Biochemist: The target is peptidyl-tRNA hydrolase from Pyrobaculum aerophilum.

Target sequence: MDVKMTIAIRGDLKISCGKAAAQAGHAAVECVLAAMGDAKWRKWLDQWLEEGQKKIVLTADDAAHLYQLHERAKSLGLPTAVVIDAGLTELPPGTPTAICVGPAPDELVDKVTGSLKLYK

Starting minibinder sequence: MSPRERWREVKRVGRAVIDDPKAILKAIQMYAKKKDDRSVFFLLGYLIANDKTGALDAAFKNKKFQKEFEKIHKKLKDPEAKKLLGAMLEIAQ

Structural biologist: All the structures and binding outcomes here are computed predictions, not measurements.

Biochemist: What happens with Asp51→Trp in a binder loop and Ile91→His in helix 6?

Structural biologist: Predicted binding is weaker. Trp51 keeps the backbone hydrogen bond to target Lys74 and adds a bond to Glu71. However, Ile91 rests against target Gln68 and Glu71, whereas histidine only grazes Gln68, a loss that may outweigh the gain.

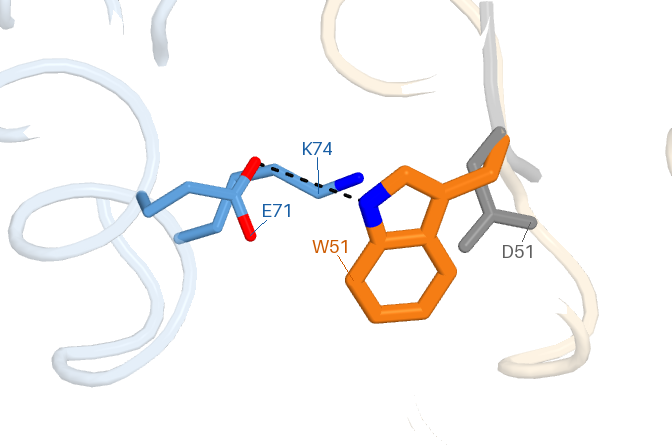
Asp51→Trp is shown near target Glu71 and Lys74, with the old side chain gray, the new one orange and target residues blue. Dashes in these pictures mark polar contacts in a single prediction; a bond that most other predictions lack is treated as absent in the text.

Biochemist: And Pro3→Trp in helix 1 with Phe41→Leu in helix 3?

Structural biologist: The calculation disfavors the pair. Trp3 reaches target Ala86, Gly87 and Pro92, but Leu41 trades the ring's contacts with target Ala63 and Pro96 for Thr95. The binder shifts, and its Trp7 leaves target Pro93 and Gly94.

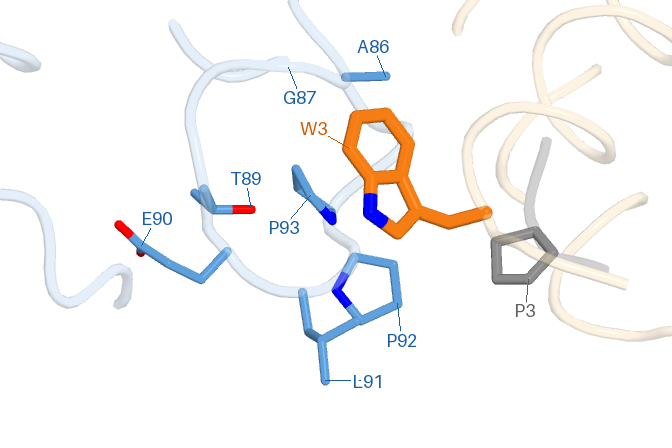
Pro3→Trp is shown beside target Ala86, Gly87, Pro92 and Pro93.

Biochemist: What about Arg4→Leu in helix 1 and Ala49→Ile in helix 3?

Structural biologist: Predicted binding is about unchanged. Leu4 meets target Pro93, and Ile49 extends alanine's contact with target Val82 to Tyr67 and Ile84. Helix 6 loses contacts with target Gln68 and Glu71, perhaps cancelling the extra hydrophobic packing.

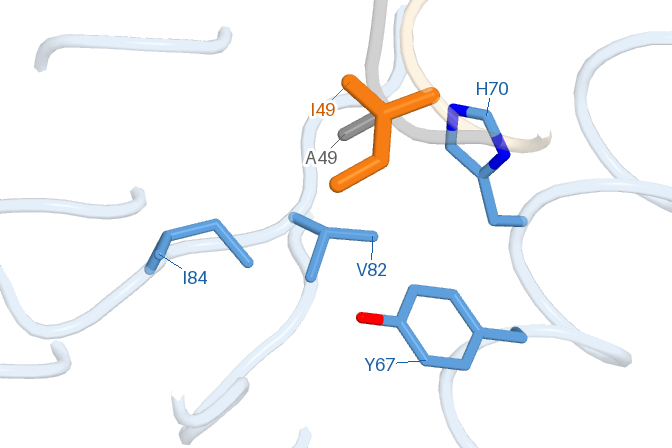
Ala49→Ile is shown with target Tyr67, His70, Val82 and Ile84.

Biochemist: What does Phe41→Val do alone?

Structural biologist: It is predicted to be harmful. Like leucine, valine touches target Thr95 instead of Ala63 and Pro96, and the binder moves. This suggests that the aromatic ring holds the binder in place by spanning a target helix and loop.

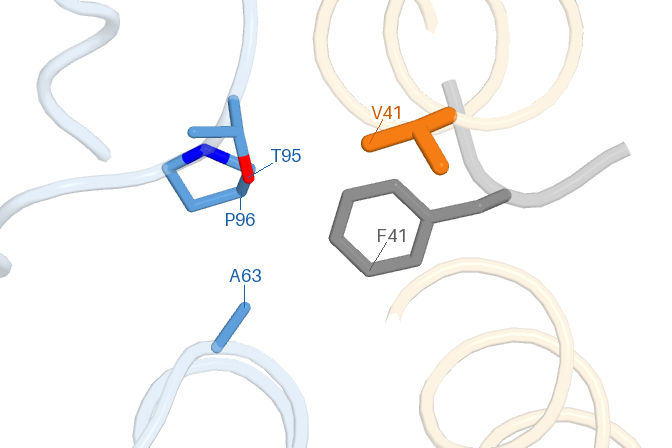
Phe41→Val is shown with target Ala63, Thr95 and Pro96.

Biochemist: And Phe41→Glu with Glu80→Arg in helix 6?

Structural biologist: Predicted binding is greatly reduced. Position 41 again gives up target Ala63 and Pro96, a nonpolar patch ill suited to a carboxylate. Reversing the charge at 80 also removes the salt bridge to target Arg10. Either change could be costly.

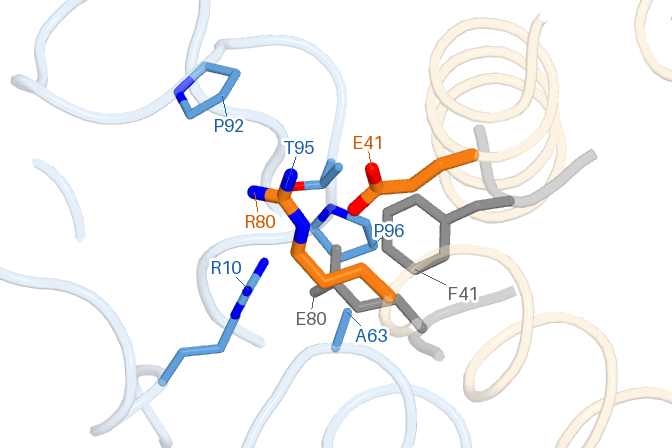
Phe41→Glu and Glu80→Arg are shown with target Arg10, Ala63, Pro92, Thr95 and Pro96.

Biochemist: How do Phe42→Leu and Ala49→Lys, both in helix 3, fare?

Structural biologist: They are predicted to be harmless but bring no gain, so the starting design remains the parent. Leu42 keeps the contact with target Gly94. Lys49 forms a salt bridge to target Glu30 and a hydrogen bond to the Val82 backbone, while binder Ile48 and Ile91 lose target Glu71.

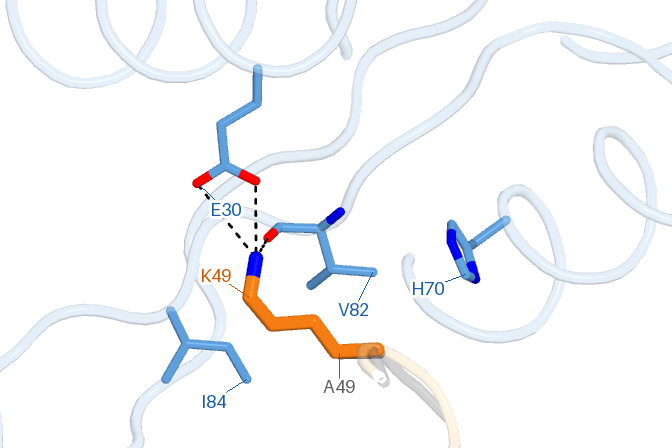
Ala49→Lys is shown with target Glu30, His70, Val82 and Ile84.

Biochemist: And Phe42→Leu by itself?

Structural biologist: Predicted binding is slightly improved, and this design becomes the parent. Both side chains lie against target Gly94, so the contacts don't explain the gain. Apparently Lys49 adds no net benefit in the previous design, despite its polar bonds.

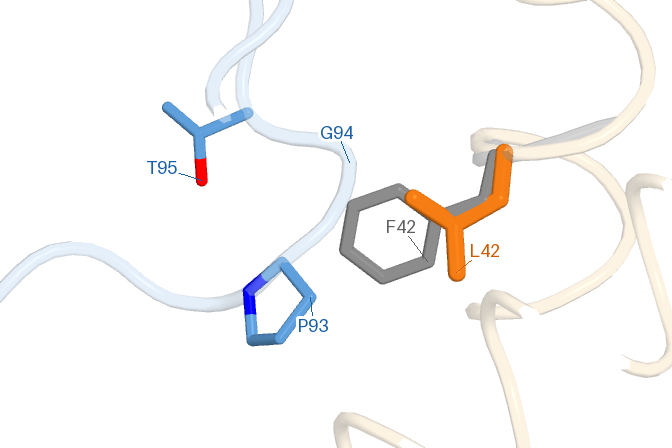
Phe42→Leu is shown beside target Pro93, Gly94 and Thr95.

Biochemist: What does Glu80→Leu do to this parent?

Structural biologist: It is predicted to destabilize the complex severely. Leucine touches target Asp62 but has no charge to pair with Arg10. Binder Phe41 also loses target Pro96, and binder Asp51 its bond to target Lys74. Together with the arginine variant, this points to the Glu80 salt bridge as an anchor.

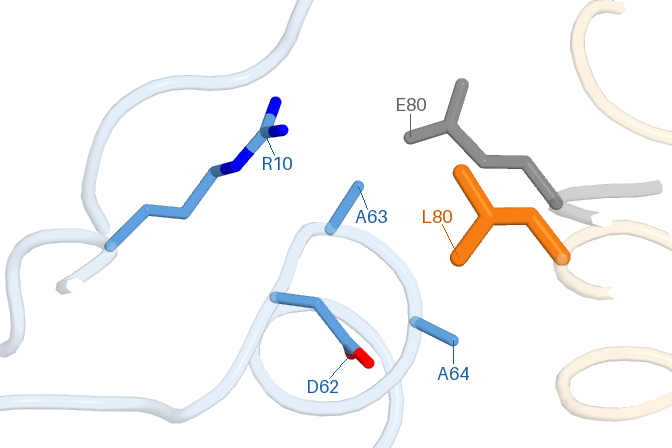
Glu80→Leu is shown with target Arg10, Asp62, Ala63 and Ala64.

Biochemist: What about Phe41→Ile with Ile91→Tyr?

Structural biologist: Predicted binding is much weaker. Ile41 has no lasting contact with the target, while Tyr91 keeps target Glu71 and swaps Gln68 for Tyr67. Losing the ring at 41 is a plausible cause, given the valine result, though tyrosine may contribute.

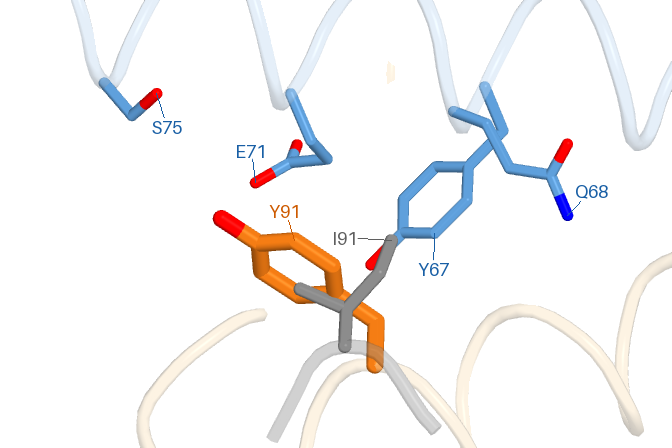
Ile91→Tyr is shown with target Tyr67, Gln68, Glu71 and Ser75.

Biochemist: And Pro3→Ile with Ile48→Gly in helix 3?

Structural biologist: This pair is predicted to be harmful. Ile3 adds a contact with target Pro92, but glycine removes the side chain that lies against target Tyr67 and Glu71. Glycine also tends to loosen helices, which could add to the cost.

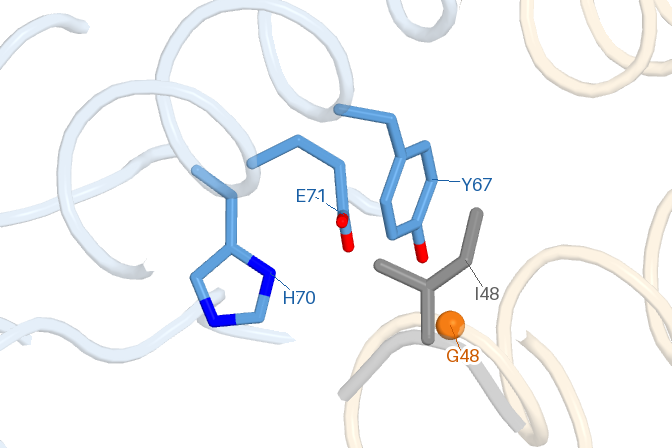
Ile48→Gly is shown with target Tyr67, His70 and Glu71.

Biochemist: How does Ala49→Gln fare?

Structural biologist: It reduces predicted binding. Glutamine hydrogen-bonds to the backbone of target Val82 and reaches Ile84, but binder Ile48, Asp51 and Ala87 lose their respective contacts with target Glu71, Lys74 and Gln68. Every larger residue tried at 49 seems to gain local contacts at the expense of others.

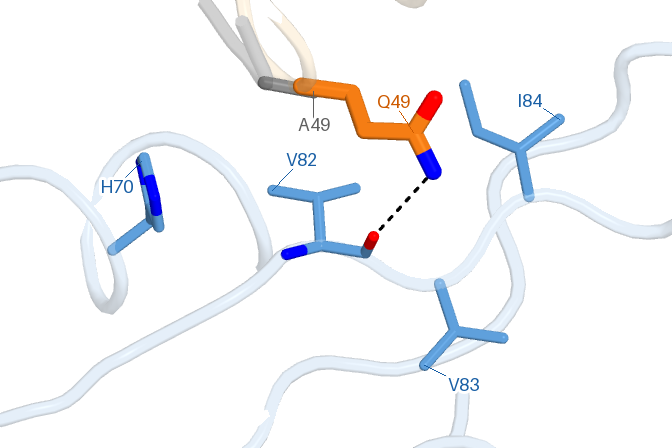
Ala49→Gln is shown with target His70, Val82, Val83 and Ile84.

Biochemist: What about Leu42→Val and Asn50→Leu, in the same helix?

Structural biologist: They are disfavored by the calculation. The shorter valine only brushes target Gly94, and neither residue at 50 engages the target steadily. Reduced reach at 42 may be responsible, but the two effects can't be separated.

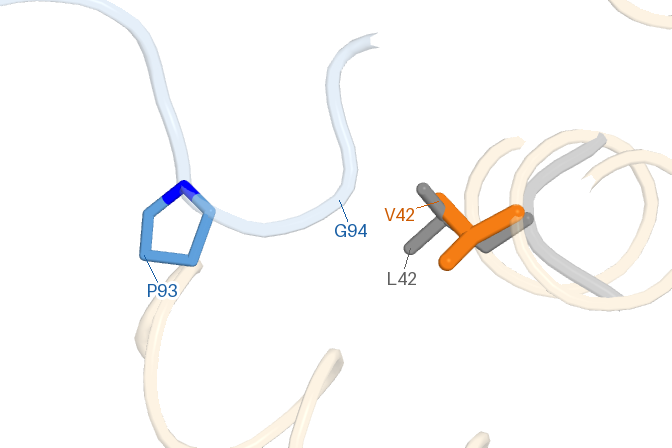
Leu42→Val is shown beside target Pro93 and Gly94.

Biochemist: And Val17→Ala in helix 1 with Gly45→Phe in helix 3?

Structural biologist: Predicted binding is stronger, and both changes enter the parent. Gly45 hardly reaches the target, whereas phenylalanine nestles against target Ala63, Tyr67, Val82 and Pro96. Covering that hydrophobic patch probably explains the gain, even with binder Asp51 losing its bond to target Lys74. Position 17 makes no steady target contact, though an indirect effect is possible.

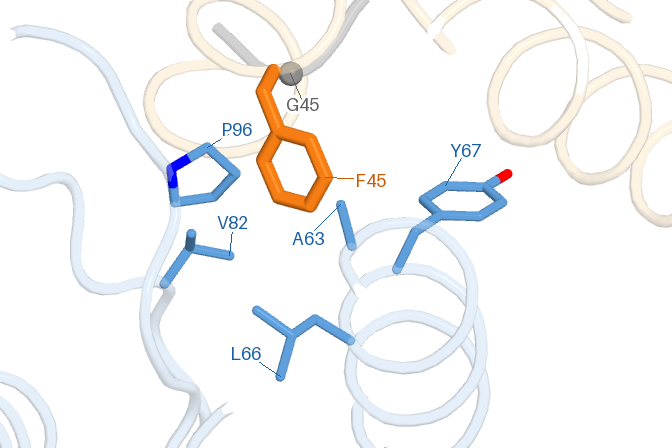
Gly45→Phe is shown with target Ala63, Leu66, Tyr67, Val82 and Pro96.

Biochemist: What comes of Val40→Ile in helix 3 and Leu84→Thr in helix 6?

Structural biologist: The pair is predicted to be slightly helpful and is carried forward. Position 40 stays off the interface, and Thr84 gives up leucine's contact with target Tyr67, only skimming Ala63 and Ala64. A salt bridge appears between binder Asp57 and target Lys74, but it also appears in disfavored designs, so the cause is unclear.

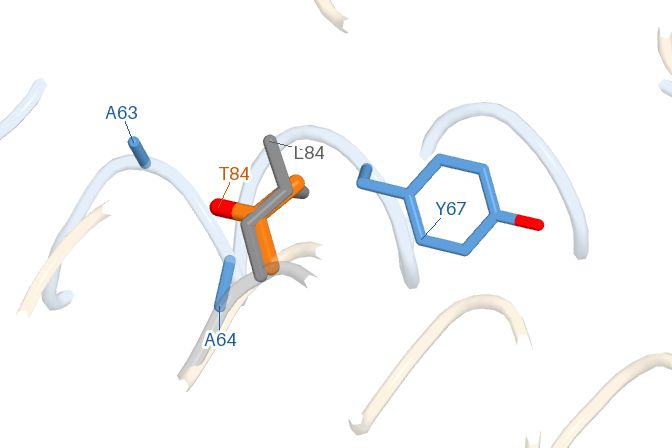
Leu84→Thr is shown with target Ala63, Ala64 and Tyr67.

Biochemist: And His73→Arg in helix 5?

Structural biologist: Predicted binding is essentially unchanged, and the parent stays. Neither residue holds a contact with the target. The salt bridge from binder Asp57 disappears without evident cost, suggesting that it matters little.

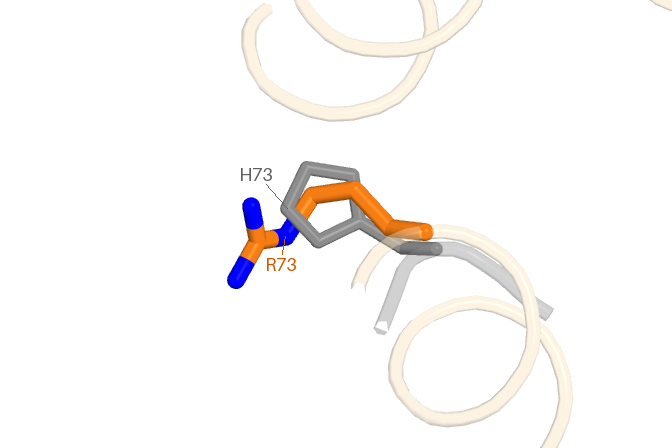
His73→Arg is shown with no target residue near enough to draw.

Biochemist: What about Lys83→Asn and Met88→Lys, both in helix 6?

Structural biologist: They are predicted to destabilize the complex. Lys83 lies along target Asp62 and Ala64 and pairs with the Asp62 charge; the short, neutral asparagine merely grazes Ala64. Lys88 keeps methionine's contact with target Tyr67 and adds a hydrogen bond, which apparently doesn't compensate.

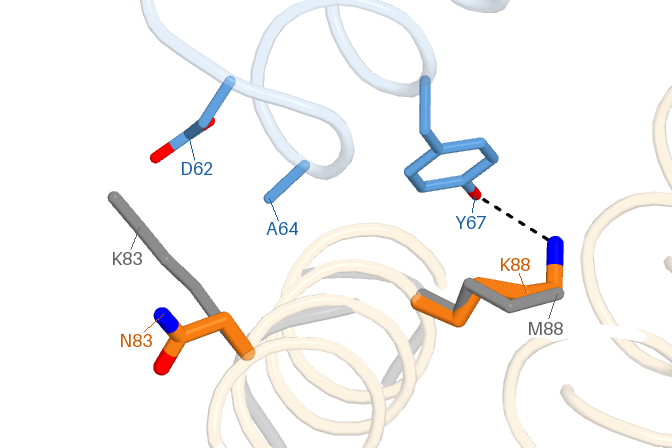
Lys83→Asn and Met88→Lys are shown with target Asp62, Ala64 and Tyr67.

Biochemist: What does Phe45→Tyr do?

Structural biologist: It is predicted to be harmless but no better, so phenylalanine stays. Tyrosine keeps target Ala63, Val82 and Pro96, reaches Ile84 and adds hydrogen bonding to the target backbone. The cost of stripping water from its hydroxyl may offset that bonding.

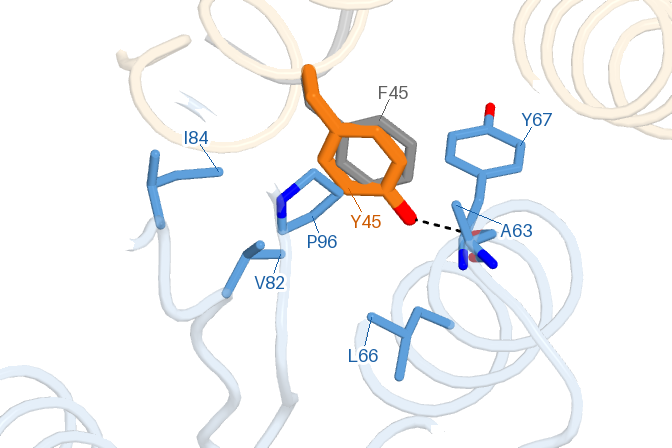
Phe45→Tyr is shown with target Ala63, Tyr67, Val82, Ile84 and Pro96.

Biochemist: And Phe45→Tyr together with Lys83→Asn?

Structural biologist: Predicted binding is slightly weaker. Tyr45 makes the same contacts as before, while Asn83 again forfeits the salt bridge to target Asp62. Since tyrosine alone is neutral, the change at 83 is the likely cause.

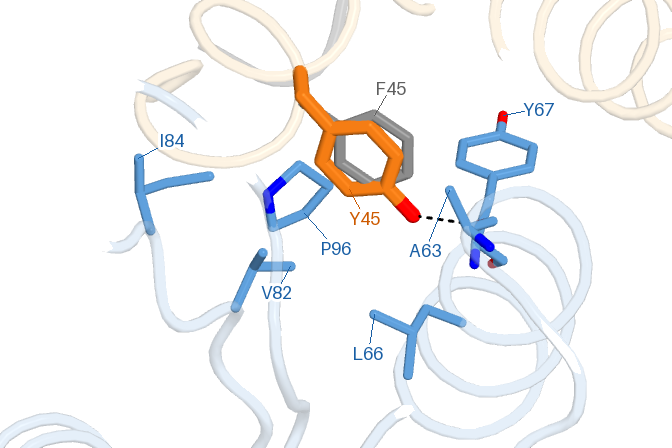
Phe45→Tyr is shown in this design with target Ala63, Leu66, Tyr67, Val82 and Pro96.

Biochemist: How about Trp7→His in helix 1 and Asp57→His in helix 4?

Structural biologist: Predicted binding stays about the same, and neither change is kept. His7 retains target Pro93 and Gly94 but loses Ile84. His57 hydrogen-bonds to target Glu71, replacing both aspartate's salt bridge to Lys74 and its like-charge approach to Glu71. These effects may balance.

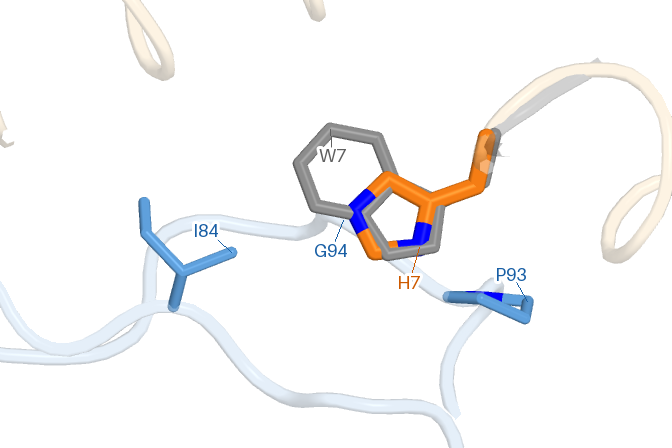
Trp7→His is shown with target Ile84, Pro93 and Gly94.

Biochemist: Which design is best overall?

Structural biologist: The one carrying Val17→Ala, Val40→Ile, Phe42→Leu, Gly45→Phe and Leu84→Thr. Its predicted binding is far stronger than the starting design's, and its interface is modelled with confidence.

Final sequence: MSPRERWREVKRVGRAAIDDPKAILKAIQMYAKKKDDRSIFLLLFYLIANDKTGALDAAFKNKKFQKEFEKIHKKLKDPEAKKTLGAMLEIAQ

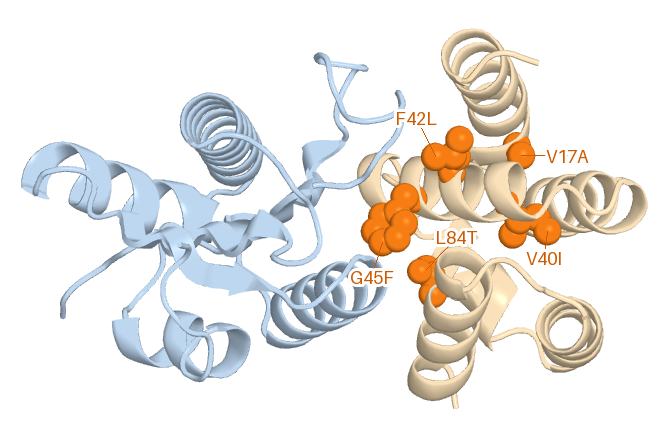
The final complex is shown with the target pale blue, the binder pale orange and side chains that differ from the start as orange spheres.

Biochemist: So what does this target want from a binder?

Structural biologist: The predictions favor aromatic rings on helix 3 over the target's hydrophobic patch around Ala63, Val82 and Pro96: phenylalanine at 41, and phenylalanine or tyrosine at 45. They also favor complementary charges on helix 6, especially binder Glu80 opposite target Arg10 and, more modestly, binder Lys83 opposite target Asp62.

Around these, leucine at 42 is slightly preferred to phenylalanine against target Gly94, and alanine suffices at 49. Binder Ile48, Met88 and Ile91 give target Tyr67 nonpolar neighbors, and binder Trp7 covers target Ile84, Pro93 and Gly94, although none of those binder residues is changed in isolation.

The calculations argue against smaller, nonaromatic residues at 41, removing the charge at 80 or 83, and glutamine at 49. Less certainly, they disfavor valine at 42 and glycine at 48. An added hydrogen bond or salt bridge often brings no predicted gain here, especially when existing contacts are lost along with it.